Student: The target is a GCN5 family acetyltransferase from Gammaproteobacteria: MPYPAAIDPNKVGEYPAIVYTGGGYFFDEVLEYRVWCLPDNTVEYSYDIDACHSFVTYQEALAFAENTENSAQPLALVRQFEWVDQPSRGIYIHNKGERLTEWRPEWLDRGTRKPNDIAQFLQKNAVSK

The starting design is a 92-residue minibinder: SKKEKVKKFKKNLKLSEVRLRHSPNPEEAKENIKYLKNMPDEELAELLEKLNEDAKSPFDMEDILADFFEDNEELKDQVETFADIIQPFLGQ

Predicted complex (target, then binder):
Amino acid sequence: MPYPAAIDPNKVGEYPAIVYTGGGYFFDEVLEYRVWCLPDNTVEYSYDIDACHSFVTYQEALAFAENTENSAQPLALVRQFEWVDQPSRGIYIHNKGERLTEWRPEWLDRGTRKPNDIAQFLQKNAVSK
Amino acid sequence: SKKEKVKKFKKNLKLSEVRLRHSPNPEEAKENIKYLKNMPDEELAELLEKLNEDAKSPFDMEDILADFFEDNEELKDQVETFADIIQPFLGQ
Repeated sequence: MPYPAAIDPNKVGEYPAIVYTGGGYFFDEVLEYRVWCLPDNTVEYSYDIDACHSFVTYQEALAFAENTENSAQPLALVRQFEWVDQPSRGIYIHNKGERLTEWRPEWLDRGTRKPNDIAQFLQKNAVSK
Repeated sequence: SKKEKVKKFKKNLKLSEVRLRHSPNPEEAKENIKYLKNMPDEELAELLEKLNEDAKSPFDMEDILADFFEDNEELKDQVETFADIIQPFLGQ
């Protein structure tokens, strides 16, 4: 299955550049695909928000990255309403709220969070002891 | 090849430096990038290969990094930042 397209194509490119990175294990929506590019070496150390290019689909982001020198591989920007953090190894915390997070696209393979996913995850990991 | 993947990865660390300038822990990210640049190439190649093959989730990646840093408690507290630096370049 290909990765999901952005849930709201009209919002692509309008999300904040400063977001959480990695983590949370569960996601609820894919918001956009991002390709970060290395700025010109003459650019000062100030933040350059235009270094991030946003796309509706993974294929568009991948095509851009493959045709752009000094670009990273695509990332997915996801929205998380509930997620699990691992603050120390084997310790899991269920969080609720809303955050935006950059993920490797491969982490989308699990699919969006289902109502019982976090409860089952926490129960399974407590039993593994 | 492993040598080519490490060379490409170290070249691409500049992109992570740019991307993470505005992360919650930018100084931690800068220090972690320096650590990765100075790692022996063979050791880094083994880490990248294991992450690429075995990290099927964010938790897997953090666990692999925690094992890698098992003798360094300070770095074990920084595995989320290391993961953020590395993740864009896995699979290249």

Where does it sit on the target?

Tutor: Every structure and every effect on binding here comes from computation, not from experiment. In binder helix 1, Leu15 rests against target Cys37, Leu38 and Ala72, while Arg19 forms a salt bridge with target Glu102. In helix 4, Pro58, Phe59 and Met61 cover an aromatic patch around target Tyr25 and Trp107, and Asp67 pairs with target Arg89. Helix 5 reaches target Thr21, Leu75 and Arg104. This design is our first reference, meaning the best so far, and each round makes substitutions in the current reference.

Student: Tell me if S57F with E62S compromises binding.

Tutor: No, predicted binding is intact. In a binder loop, Phe57 keeps serine's contact with target Tyr25 and adds Arg110. Position 62 in helix 4 only grazes the target with either side chain. With no clear gain, the reference stays.

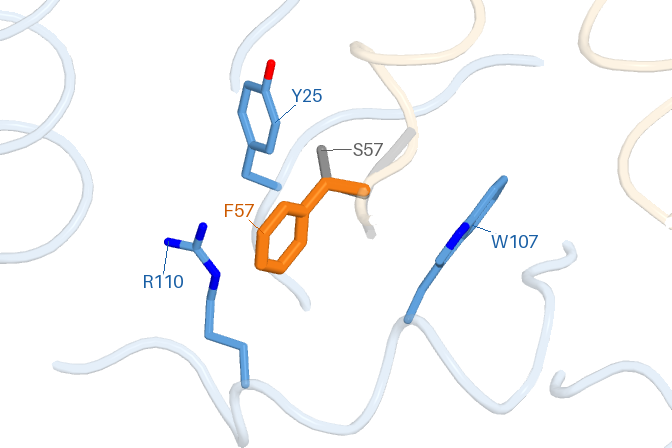
S57F beside target Tyr25, Trp107 and Arg110, with the old side chain gray, the new one orange and target residues blue. Dashes in these pictures mark polar contacts in a single prediction; the text counts only contacts that most of the models share.

Student: Is L15S with D67Y likely to hurt the interaction?

Tutor: Yes, it is predicted to hurt badly. The variant cannot be placed reliably, so its contacts are unknown. Serine offers little of leucine's hydrophobic surface to target Leu38, and tyrosine lacks the charge that pairs with target Arg89. Either could be responsible.

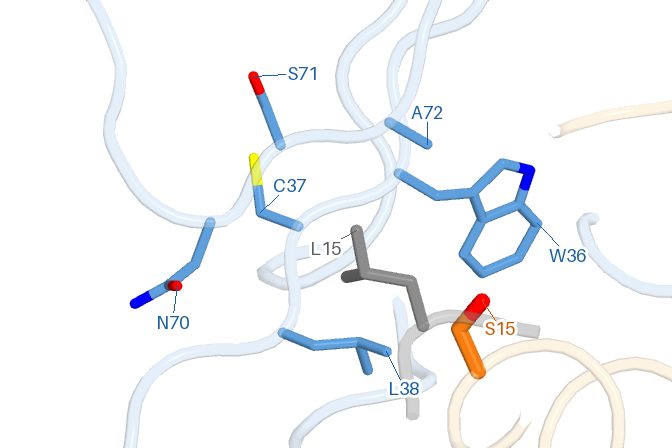
L15S near target Cys37, Leu38 and Ala72.

Student: Would swapping the reference for the L15W, S57L variant be an improvement?

Tutor: No, a predicted setback, again without a trustworthy pose. Tryptophan may be too bulky for leucine's place by target Leu38 and Ala72, but its effect cannot be separated from that of the substitution beside target Tyr25.

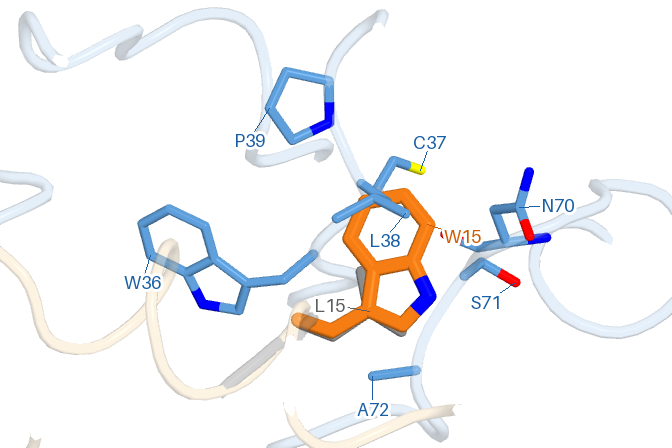
L15W, laid onto the reference pose, near target Cys37, Leu38 and Ala72.

Student: Assess whether D67W with L90E is likely to gain or lose affinity.

Tutor: It is expected to lose a great deal, and no dependable pose emerges. In the reference, Asp67 pairs with target Arg89, and Leu90, in the binder's tail, lies against target Arg104. Giving up the charge pair, the nonpolar contact or both may explain the loss.

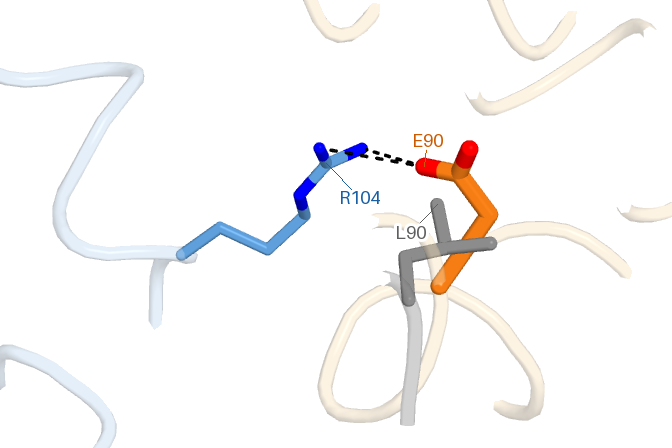
L90E beside target Arg104.

Student: Does L15I with V18L compromise binding?

Tutor: It doesn't; it greatly strengthens predicted binding, and this becomes the reference. Ile15 keeps target Leu38 and trades Cys37 and Ala72 for Trp36 and Ser71. One helical turn along, Val18 has no consistent partner, whereas the longer Leu18 reaches target Pro39 and Tyr47. Binder Arg21 also settles against that tyrosine. Helix 1 seems to fill this hydrophobic surface better, though neither substitution can be credited alone.

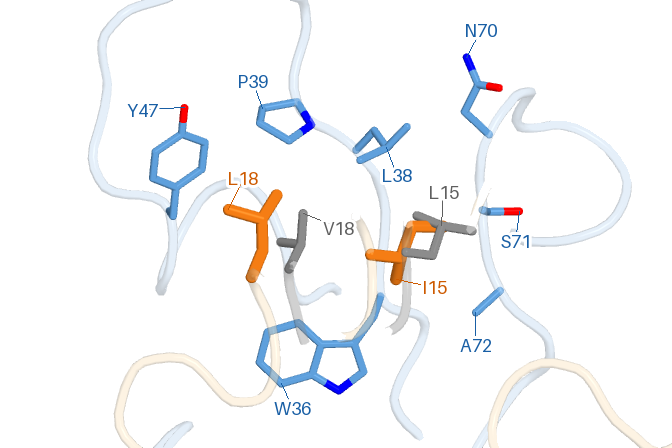
L15I and V18L among target Trp36, Leu38, Pro39, Tyr47 and Ser71.

Student: Is A55W with L90Y likely to harm the interaction?

Tutor: Yes, the predicted harm is large. In a binder loop, Trp55 presses on target Trp107, which alanine only brushes, and Tyr90 keeps the contact with target Arg104 while adding a backbone hydrogen bond. But the pose shifts, and binder Ile15, Arg21 and Met61 lose contacts. The larger rings may fit only at the expense of packing elsewhere.

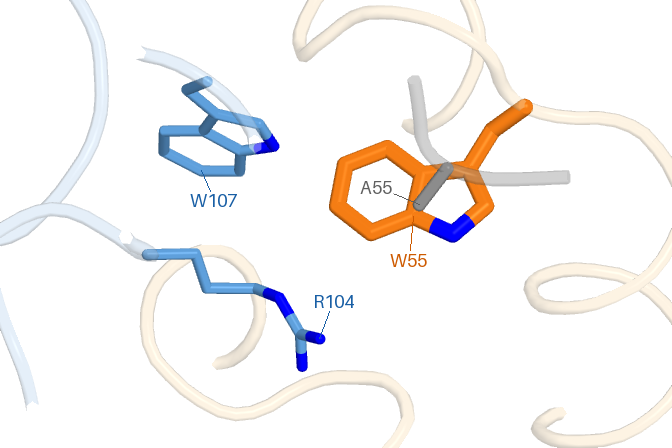
A55W beside target Arg104 and Trp107.

Student: Would A55D with E80Y improve on the reference?

Tutor: No, it is a major computed setback. Asp55 loses alanine's faint touch on target Arg104 and Trp107. In helix 5, Tyr80 trades glutamate's packing on target Gly22 for a hydrogen bond to the backbone of target Gln86, and binder Asp84 loses its bond to that same glycine. Loosening this stretch may contribute.

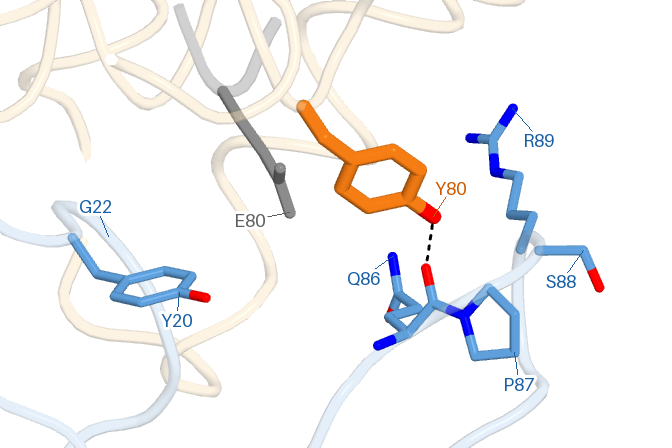
E80Y near target Tyr20, Gly22 and Gln86.

Student: Should R19I with K56V gain or lose affinity?

Tutor: It is predicted to lose heavily. Ile19 still meets target Trp36 but cannot make arginine's salt bridge to Glu102, and binder Pro88 loses a backbone hydrogen bond with target Gln73. Loop position 56 hardly reaches target Trp107 either way, so the missing charge pair is the likelier cause.

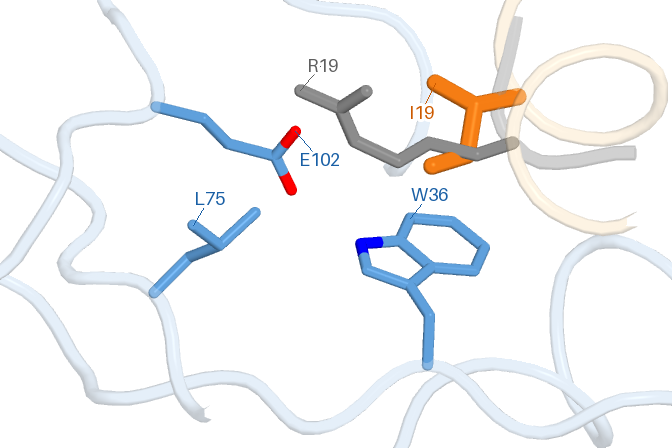
R19I among target Trp36, Leu75 and Glu102.

Student: Tell me if S57E alone compromises binding.

Tutor: No, modelled binding is about the same, so the reference stays. Glu57 adds a hydrogen bond to the existing contact with target Tyr25, while binder Gln87 slips off target Trp107. An extra hydrogen bond need not pay, perhaps because water already satisfies such groups.

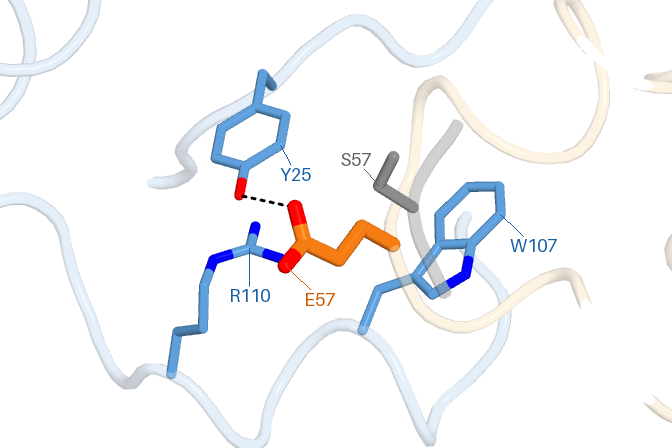
S57E near target Tyr25, Trp107 and Arg110.

Student: Are R19M and F59Y likely to hurt the interaction?

Tutor: Yes, severely, in the prediction. Met19 keeps target Trp36 but forfeits the Glu102 salt bridge, just as isoleucine does. Tyr59 hydrogen-bonds to the backbone of target Val84 and loses phenylalanine's contacts with Asp85, Tyr92 and Phe121. The substitutions are not separated, but the lost salt bridge is a recurring suspect.

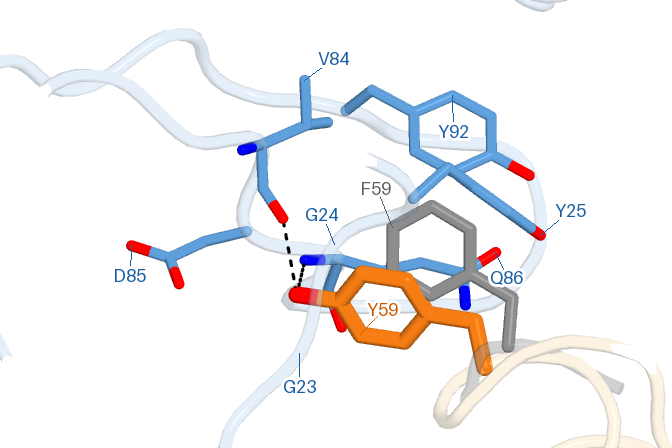
F59Y among target Tyr25, Val84, Gln86 and Tyr92.

Student: Would moving to M61F with D67L be an improvement?

Tutor: No, a predicted step back. Phe61 lies on target Trp107 as methionine does, while Leu67 only skims target Arg89. Helix 4 thus gives up a salt bridge without finding a new partner at either position, which plausibly explains the decline.

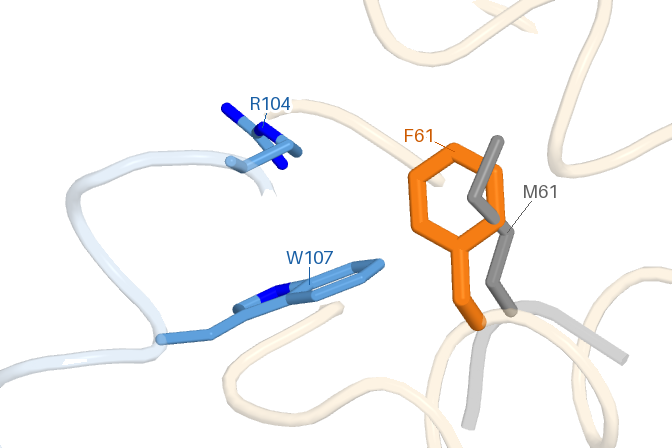
M61F beside target Arg104 and Trp107.

Student: Assess whether R19K with R21Q gains or loses affinity.

Tutor: It is expected to lose affinity. Lys19 preserves the salt bridge to target Glu102 but leaves Trp36 for Ile18 and Thr21, and the pose shifts. Gln21 drops both arginine's packing on target Tyr47 and its salt bridge with Asp48. Keeping a positive charge at position 19 is apparently not enough to hold this variant in place.

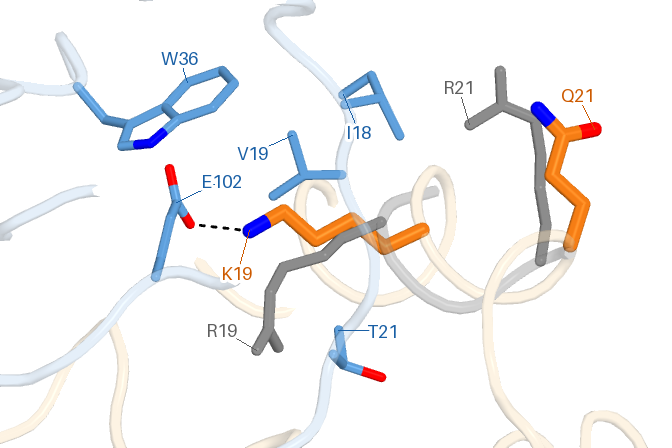
R19K and R21Q, with the old binder laid onto the new pose, near target Ile18, Thr21, Trp36 and Glu102.

Student: Does L51Q with S57L compromise binding?

Tutor: Yes, predicted binding is badly compromised. Gln51 in helix 3 gains only a glancing contact with target Arg104. Leu57 leaves target Tyr25 and merely brushes Trp107 and Arg110, while neighbouring binder residues rearrange their contacts. Since position 57 accepts other side chains in earlier rounds, these changes don't clearly explain so large a loss.

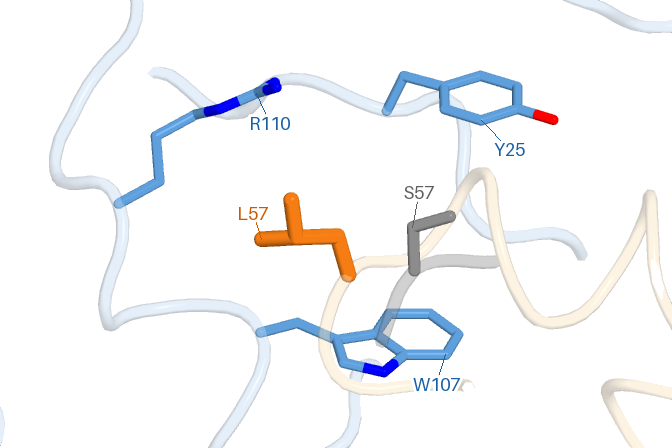
S57L near target Tyr25, Trp107 and Arg110.

Student: Is P26A with E80Q likely to hurt the interaction?

Tutor: No, it is predicted to help, and this becomes the reference. Position 26 in helix 2 has no lasting target contact before or after, and Gln80 sits on target Gly22 as glutamate does. In several earlier variants, binder Glu80 approaches target Asp85, so a neutral amide may avoid repulsion while preserving the packing. Replacing the proline could also help indirectly.

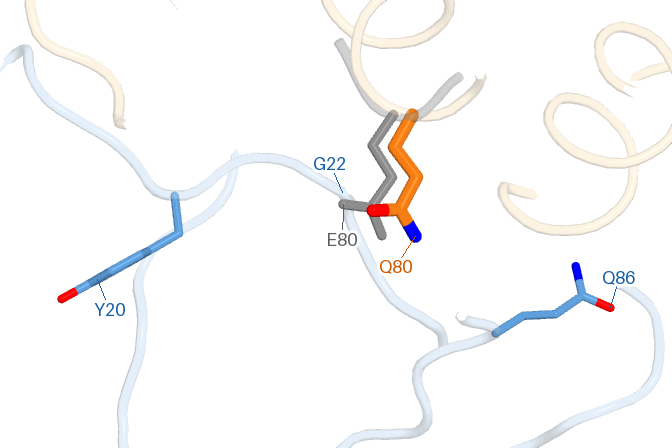
E80Q near target Tyr20, Gly22 and Gln86.

Student: Would swapping this reference for the K11R, I15E variant improve matters?

Tutor: No, the computed setback is large. Position 11 in helix 1 only exchanges a faint contact with target Asn70 for one with Asn41. Glu15 keeps target Leu38 but loses Trp36, Cys37 and Ser71. A charged carboxylate probably suits this largely hydrophobic surface poorly.

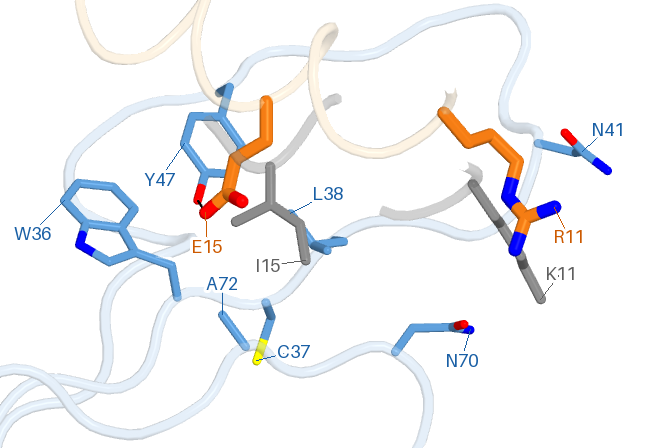
I15E and K11R near target Trp36, Leu38, Asn41 and Asn70.

Student: Is S57F with P58M likely to gain or lose affinity?

Tutor: A steep loss is predicted. Phe57 finds no stable contact where serine lightly touches the target. Met58 retains target Tyr25 and Trp107, exchanging Gly24 for Trp103, and binder Phe59 loses part of its packing. Proline's rigidity may help set the start of helix 4, although this round doesn't isolate it.

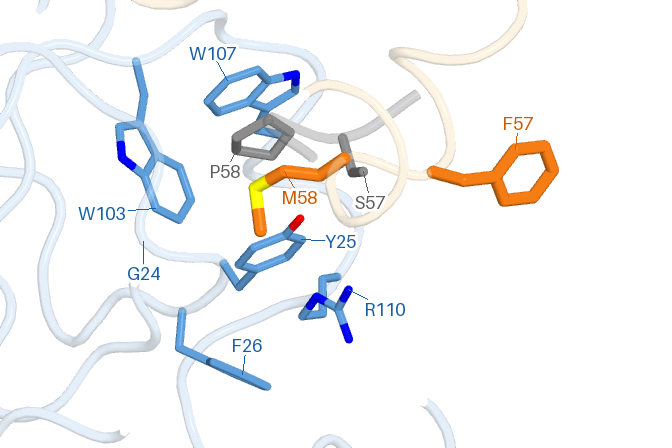
P58M and S57F near target Gly24, Tyr25, Trp103 and Trp107.

Student: Tell me if N25L with Q80A compromises binding.

Tutor: Yes, modelled binding is weaker. In a binder loop, Leu25 touches target Thr21 as asparagine does, though its side chain cannot hydrogen-bond. Ala80 scarcely reaches target Gly22. That suggests position 80 needs some length as well as neutrality, but either substitution could carry the cost.

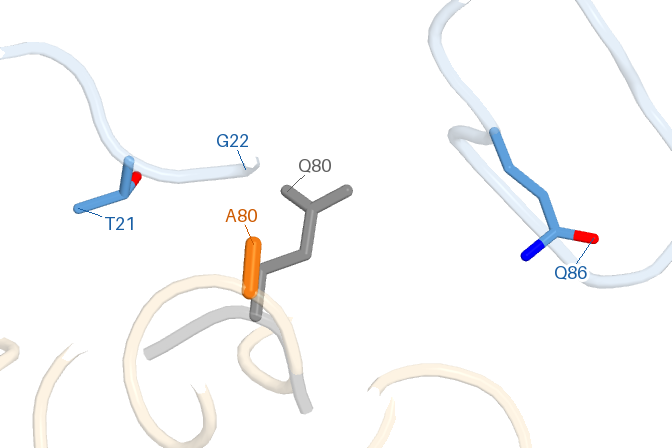
Q80A near target Thr21, Gly22 and Gln86.

Student: Is F59Q likely to hurt the interaction?

Tutor: No, the prediction is that it helps, making this the reference. Gln59 keeps target Tyr25 and Phe121 but gives up Val84, Asp85, Gln86 and Tyr92. Meanwhile binder Pro58 gains target Gly23 and Trp103, and the backbone of binder Ala55 hydrogen-bonds to target Trp107. A slimmer, flexible side chain may let its neighbours settle closer, so the contacts Phe59 loses in earlier rounds need not explain those setbacks.

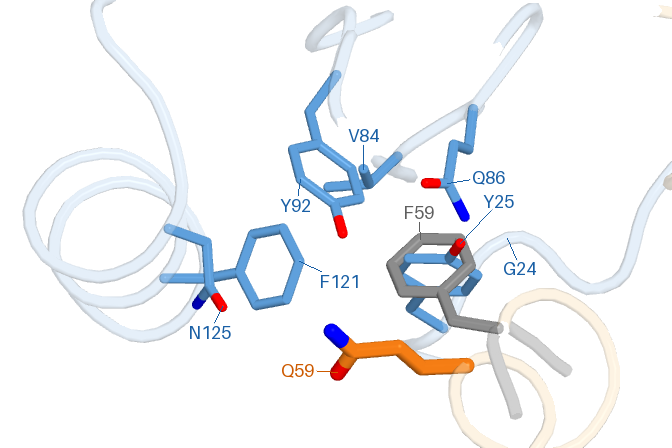
F59Q among target Tyr25, Val84, Gln86, Tyr92 and Phe121.

Student: Which design is best overall?

Tutor: The one carrying L15I, V18L, P26A, F59Q and E80Q. Its predicted binding is far better than the start's, and its interface is modelled with confidence. Its sequence is: SKKEKVKKFKKNLKISELRLRHSPNAEEAKENIKYLKNMPDEELAELLEKLNEDAKSPQDMEDILADFFEDNEELKDQVQTFADIIQPFLGQ

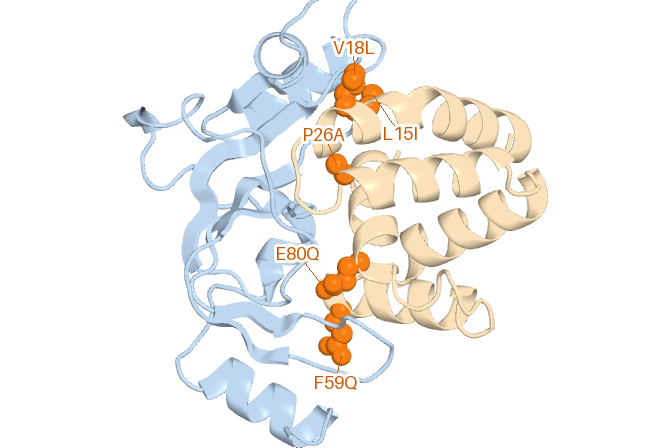
The whole final complex, with the target pale blue, the binder pale orange and side chains that differ from the start as orange spheres.

Student: What does this target want from a binder?

Tutor: On helix 1, the predictions favor medium-sized aliphatic side chains, with Ile15 and Leu18 together covering target Trp36, Leu38, Pro39 and Tyr47. Beside them, binder Arg19 and Arg21 combine packing with salt bridges to target Glu102 and Asp48 respectively.

On helix 4, they favor Pro58 and Met61 against target Trp107, glutamine over phenylalanine at position 59, and Asp67 opposite target Arg89. On helix 5, neutral Gln80 suits the spot by target Gly22, while binder Gln87, Pro88 and the tail's Leu90 cover target Leu75 and Arg104.

They disfavor variants with a small polar, charged or very bulky residue at binder position 15, those that lose the salt bridges, and large rings at positions 55 and 90 together. Position 57 shows no sign of gain. Most of these lessons come from paired substitutions, so they are firmer for the combinations than for any single residue.